# Reviewing a helical minibinder against a cupin domain

The binder covered a surface made mostly of β-strands, with hydrophobic side chains bordered by polar and charged ones, on a cupin domain-containing protein from unclassified Alphaproteobacteria. Nothing was measured: all structures and outcomes here were computed predictions.

Target: MKGVKDSSGLYEVERRAYHAARPGFRIAELQISPTQKVPWHYHTNVHDTFYVVTGAIRIFLQGPKEEVRLTAGQTYSVPPKRPHLVTNAGDASAVFLVLQGIGEYDFVPLADARTGERGRKNSDVKKSL

Starting 63-residue minibinder: QEEEEREEAERRFLAFKKRILKQFQAASKNLSKEQMEELVELFRILLKIRRRLFRRRRRLNRR

A model of the two together, with the target as the first chain:
């Protein structure tokens, strides 16, 4: 599946703002509730560099398996093609920046991590498509 | 206490900026003029973000 250039319809957040969206880098500010998350995905060409403004987030990664917790002021970078999931690690809204660069942005969701599994799995309805 | 936390957050924002600079430099052994212009713009935007995130109640002390 080819990645998309705009991920905003793929998951819900309390607030999303772009400080920059240029060909070579993007800087987004996200606010997520304790139950919202950025689902499993990777980027083909860019690092994701996170900086937490308020609250706490937890990043789960694959290749290799890793879990990183960030609180306000902490940062972490995920290299291209490394699958990751971002969730709130606290009980209040978390606000963080993510700089995506250097290179062309995309968002490649993981097929098995698509939570729309509501009926599209290997069970009776997963067939076919 | 609030001032101390703000100063620490600003120091950590500097670390964030340094990490970005390293990624930019690693992506290009020699920055072209166009890449230099993008880097300048990136840090200008980060400065603007820093000001919004760590705004000290400025001067309405009325001076």

Binder positions 9–24 lay in helix 1, and 36–57 in helix 2. Each variant was built on, and compared with, the best design so far.

## R12->V and E38->K

Binder R12 hydrogen-bonded to the target's A72 backbone and touched G73; E38 formed a salt bridge with target R22. The way I see it, R12->V with E38->K was a large predicted loss for binding. No reliable complex emerged. Lysine may have repelled R22, and valine could not supply arginine's hydrogen bond.

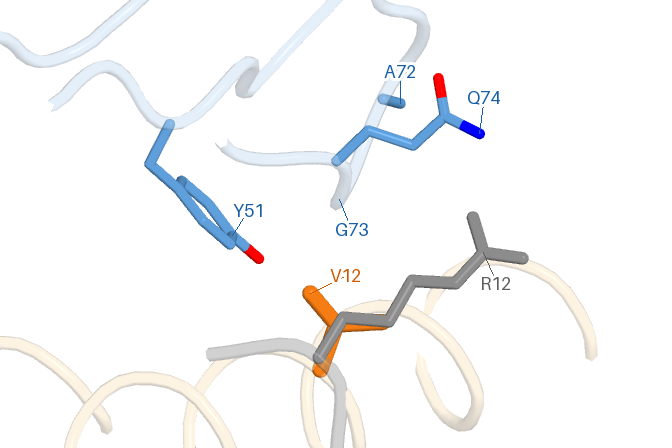
R12->V overlaid on the earlier pose, with the old side chain gray, the new orange, and target Y51, A72 and G73 blue. These views use one predicted model apiece and draw its polar contacts as dashes; a bond that most other predictions lack is treated as absent in the text.

## A9->I and E38->L

Binder A9 made a backbone hydrogen bond to target Y51, while E38 paired with target R22. Introducing A9->I and E38->L sharply decreased predicted affinity. Isoleucine only grazed Y51, and leucine rested against target R22 and F25. Losing the salt bridge, plus another between binder R52 and target E29, probably contributed.

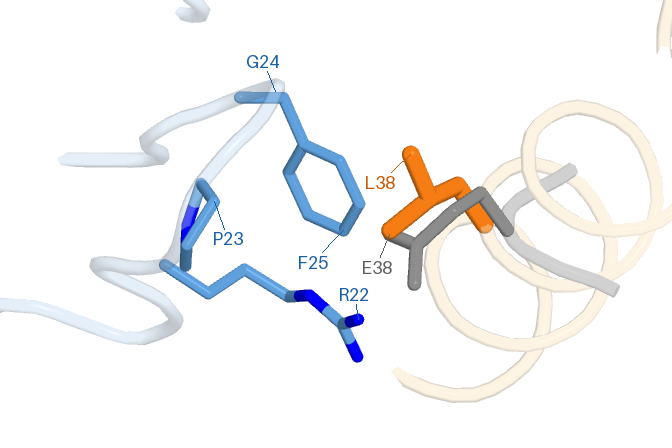
E38->L beside target R22 and F25.

## I20->V and I49->V

Binder I20 contacted target T49 and L99; I49 contacted target H19 and I27. Scoring I20->V with I49->V suggested poorer predicted binding. V20 kept both partners, but V49 lost I27, and binder R52 lost its salt bridge. The shorter side chains perhaps filled the interface less well, despite new contacts by their neighbors.

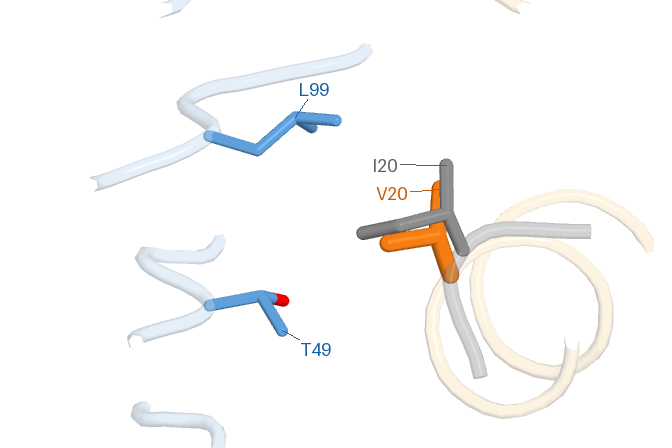
I20->V beside target T49 and L99.

## E38->S and L42->R

Binder E38 paired with target R22, and L42 sat against target F25 and L99. I read E38->S with L42->R as a large loss for modelled binding. The binder could not be placed reliably, plausibly because a charge entered a hydrophobic patch just as the salt bridge was removed.

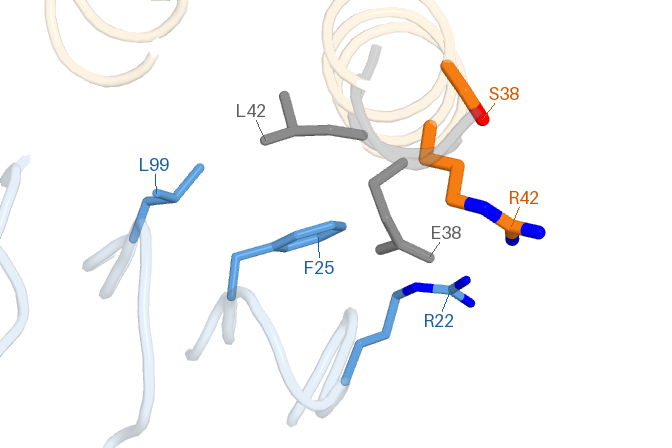
E38->S and L42->R overlaid on the earlier pose, near target R22, F25 and L99.

## R19->W and E38->R

Binder R19 lay against target T49 and T75, and E38 faced target R22. Introducing R19->W and E38->R greatly decreased computed affinity. The pose became uncertain; repulsion from R22, tryptophan's bulk, or both could have been responsible.

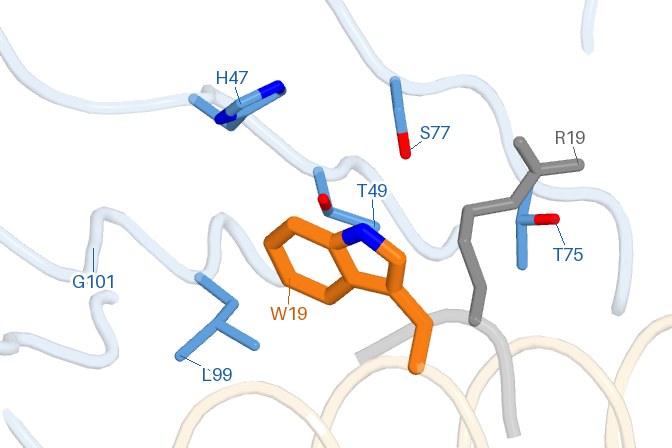
R19->W near target T49, T75 and S77.

## A9->G and Q23->N

Binder A9 had its backbone hydrogen bond to target Y51; Q23 touched target H47 and hydrogen-bonded to T49 and S77. Scoring A9->G with Q23->N suggested better predicted binding, and both were carried forward. Glycine scarcely reached Y51, while asparagine kept glutamine's contacts. Binder R19, I45 and L46 gained target S77, I27 and L99, respectively. Smaller residues may have let the helices settle closer.

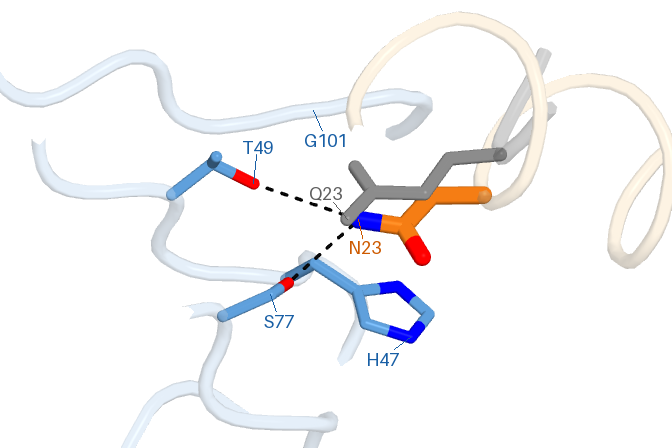
Q23->N among target H47, T49 and S77.

## F16->M and L42->Y

Binder F16 covered target T49, F50 and Y51, while L42 met target F25 and L99. As I see it, F16->M with L42->Y was a major predicted loss for binding. No dependable pose resulted. Methionine lacks the flat ring, and tyrosine may have crowded leucine's site.

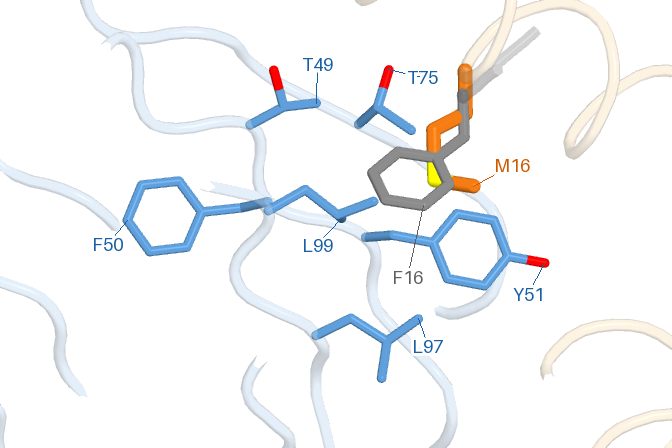
F16->M near target T49, F50 and Y51.

## A15->V and R52->E

Binder A15 had no lasting target contact; R52 formed a salt bridge with target E29. Introducing A15->V and R52->E increased predicted affinity, and both were kept. Valine brushed target T75, and glutamate found no steady partner. Binder I45 traded target I27 for A20, I49 gained I27, L46 lost L99, and R56 approached the like-charged target R15. These contacts did not readily explain the gain.

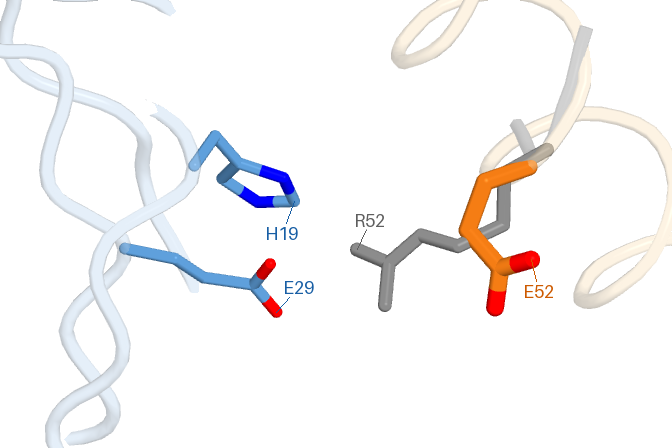
R52->E near target H19 and E29.

## R12->N and R57->A

Binder R12 engaged target A72 and G73, whereas R57 had no consistent partner. Scoring R12->N with R57->A suggested essentially unchanged predicted binding, so neither was adopted. Asparagine retained G73 without the A72 hydrogen bond, which therefore seemed dispensable.

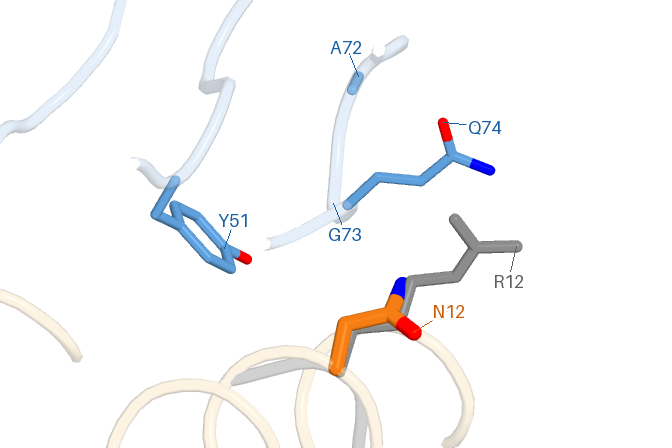
R12->N beside target A72 and G73.

## F13->Y and R19->M

Binder F13 leaned on target Y51, and R19 spanned target T49, T75 and S77. To me, F13->Y with R19->M was a large loss for computed binding. The binder's placement was unresolved. Burying a hydroxyl, or removing arginine's polar tip from polar surroundings, might have been costly.

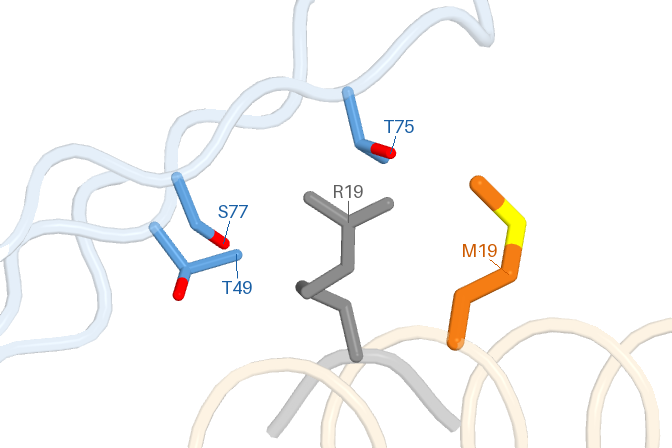
R19->M beside target T49, T75 and S77.

## E41->Y and L42->F

Binder E41 grazed target R22; L42 contacted target F25 and L99. Introducing E41->Y and L42->F strongly decreased expected affinity. Tyrosine met R22 and F25, and phenylalanine added target I27 to leucine's partners, but binder I45 lost F25. The rings possibly displaced better-fitting packing.

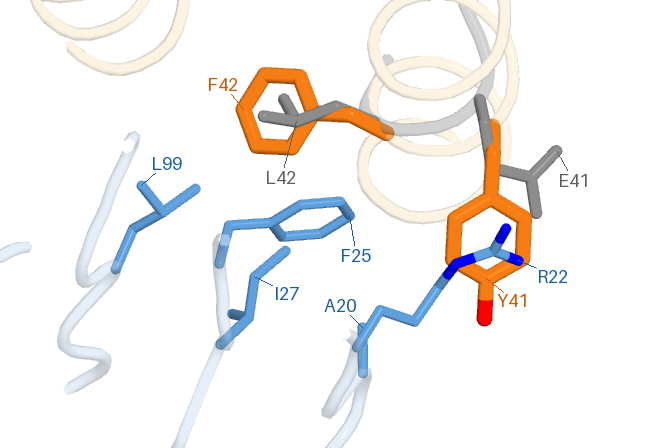
E41->Y and L42->F near target R22, F25, I27 and L99.

## F16->K and I49->V

Binder F16 contacted target T49, F50, Y51 and L97; I49 contacted target H19 and I27. Scoring F16->K with I49->V suggested much poorer predicted binding. No credible arrangement emerged. Burying lysine's charge was the likelier problem, although valine could have contributed.

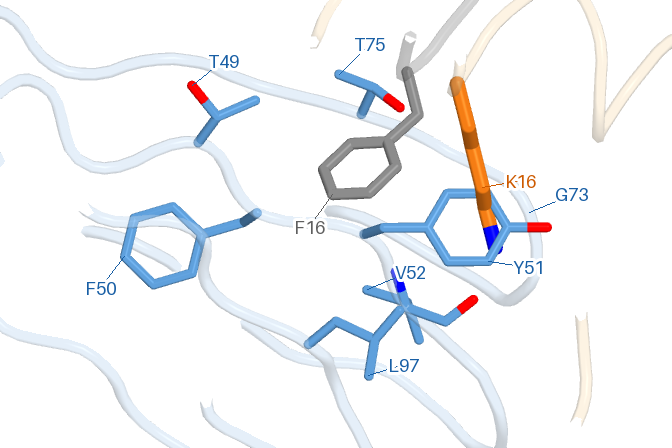
F16->K overlaid on the earlier pose, near target T49, F50, Y51 and L97.

## F16->L and I20->F

Binder F16 covered the target patch around Y51, and I20 met target T49 and L99. The way I see it, F16->L with I20->F was a severe predicted loss for binding. The complex was poorly defined, suggesting that a ring one helical turn along could not substitute for the original.

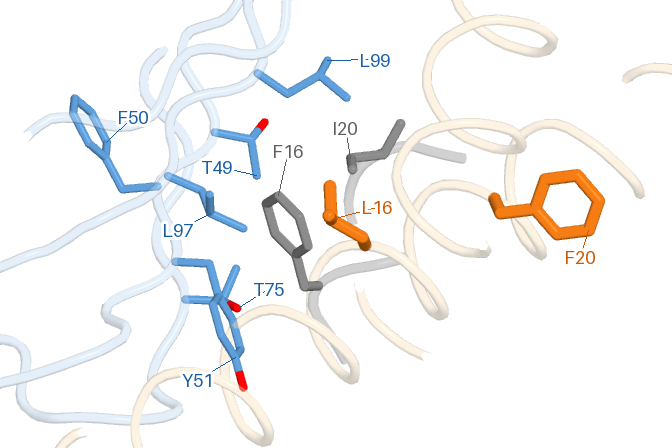
F16->L and I20->F overlaid on the earlier pose, near target T49, Y51 and L99.

## R12->N and M36->R

Binder R12 still engaged target A72 and G73; M36 made no stable target contact. Introducing R12->N and M36->R left predicted affinity about the same, and neither was retained. Asparagine again kept only G73, and R36 found no partner, consistent with both positions tolerating these replacements.

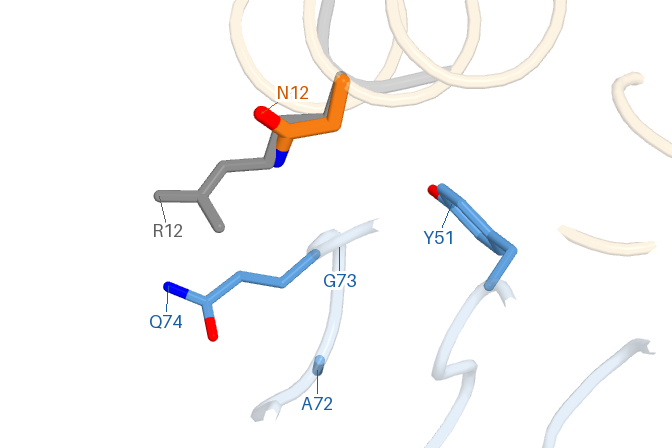
R12->N near target Y51, A72 and G73.

## G9->L and R12->N

Binder G9 lightly touched target Y51, and R12 contacted target A72 and G73. Scoring G9->L with R12->N suggested better predicted binding, and both were carried forward. Leucine also only grazed Y51, but N12 now met Y51 alongside G73. Binder F13 gained target L97, while F16 lost target F50. Because R12->N had twice appeared in neutral variants, leucine probably made the difference, perhaps by shifting helix 1.

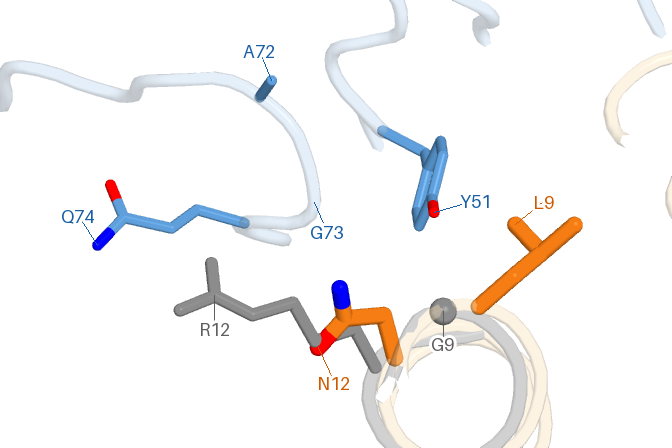
G9->L and R12->N beside target Y51 and G73.

## I20->F and R56->I

Binder I20 touched target T49 and L99; R56 formed a salt bridge with target E29, near R15. I read I20->F with R56->I as a large loss for modelled binding. Phenylalanine additionally reached target G101 and I102, isoleucine lay against target E29 and V53, and binder N12, F13 and R19 lost contacts. The ring may have nudged helix 1 aside, compounding the missing salt bridge.

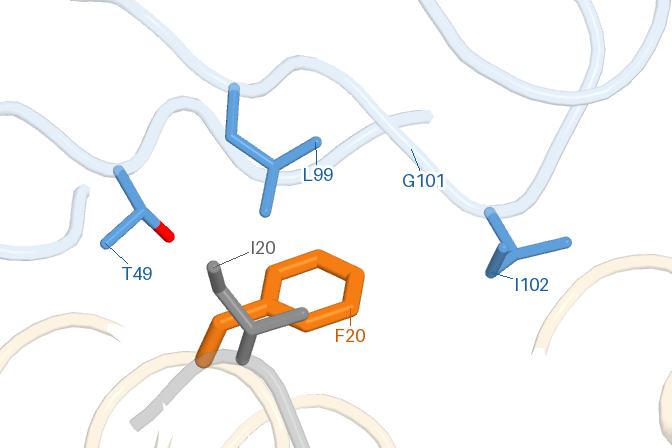
I20->F among target T49, L99, G101 and I102.

## R19->I and N23->I

Binder R19 spanned target T49, T75 and S77; N23 touched target H47 and hydrogen-bonded to T49 and S77. Introducing R19->I and N23->I steeply decreased predicted affinity. I19 met target T49, Y51 and L99, and I23 only L99. Hydrophobic contact apparently could not replace the hydrogen bonds.

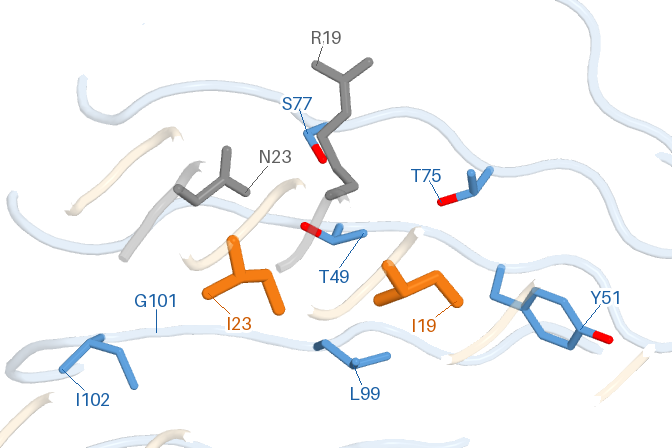
R19->I and N23->I near target T49, Y51, S77 and L99.

## F24->Y and R56->L

Binder F24 rested on the target's loop residue I102, and R56 paired with target E29. Scoring F24->Y with R56->L suggested poorer predicted binding. Tyrosine kept I102, while leucine exchanged the salt bridge for contact with target V53. That exchange, or the added hydroxyl, may explain the decline.

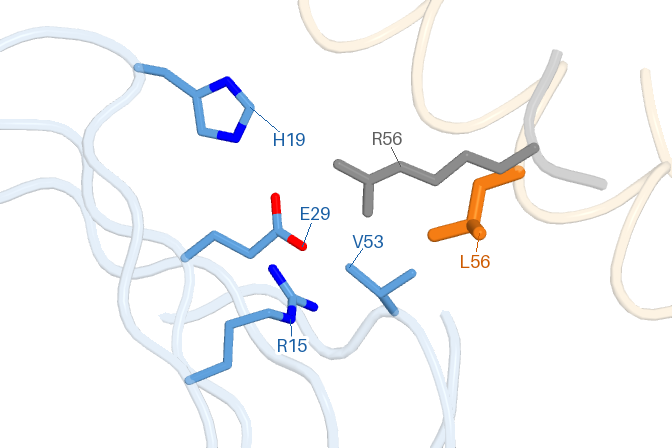
R56->L near target R15, E29 and V53.

## The final design and what the target favors

The best design carried A9->L, R12->N, A15->V, Q23->N and R52->E. Its interface was confidently modelled, and it was predicted to bind far better than the start.

Final sequence: QEEEEREELERNFLVFKKRILKNFQAASKNLSKEQMEELVELFRILLKIRRELFRRRRRLNRR

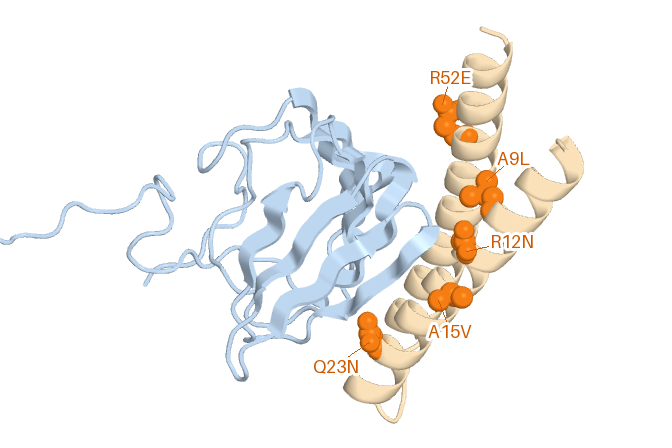
The final complex, with the target pale blue, the binder pale orange and side chains differing from the start as orange spheres.

The predictions favored a closely fitted hydrophobic center. On helix 1, phenylalanines at 13 and 16 covered target Y51, isoleucine at 20 met target T49 and L99, and phenylalanine at 24 reached target I102. On helix 2, aliphatic L42, I45 and I49 covered the target strands around F25 and I27, while L53 met target V53.

Around that center, they favored polar partners: binder R19 and N23 at target T49 and S77, an acid at 38 facing target R22, and arginine at 56 facing target E29. Binder positions 9, 12 and 52 were more adaptable.

They disfavored variants that put charge at 16 or 42, placed rings at 20 or 42, or removed the ring at 16, the acid at 38 or the arginine at 19 or 56. Replacements always came in pairs, so these single-position preferences remain inferences.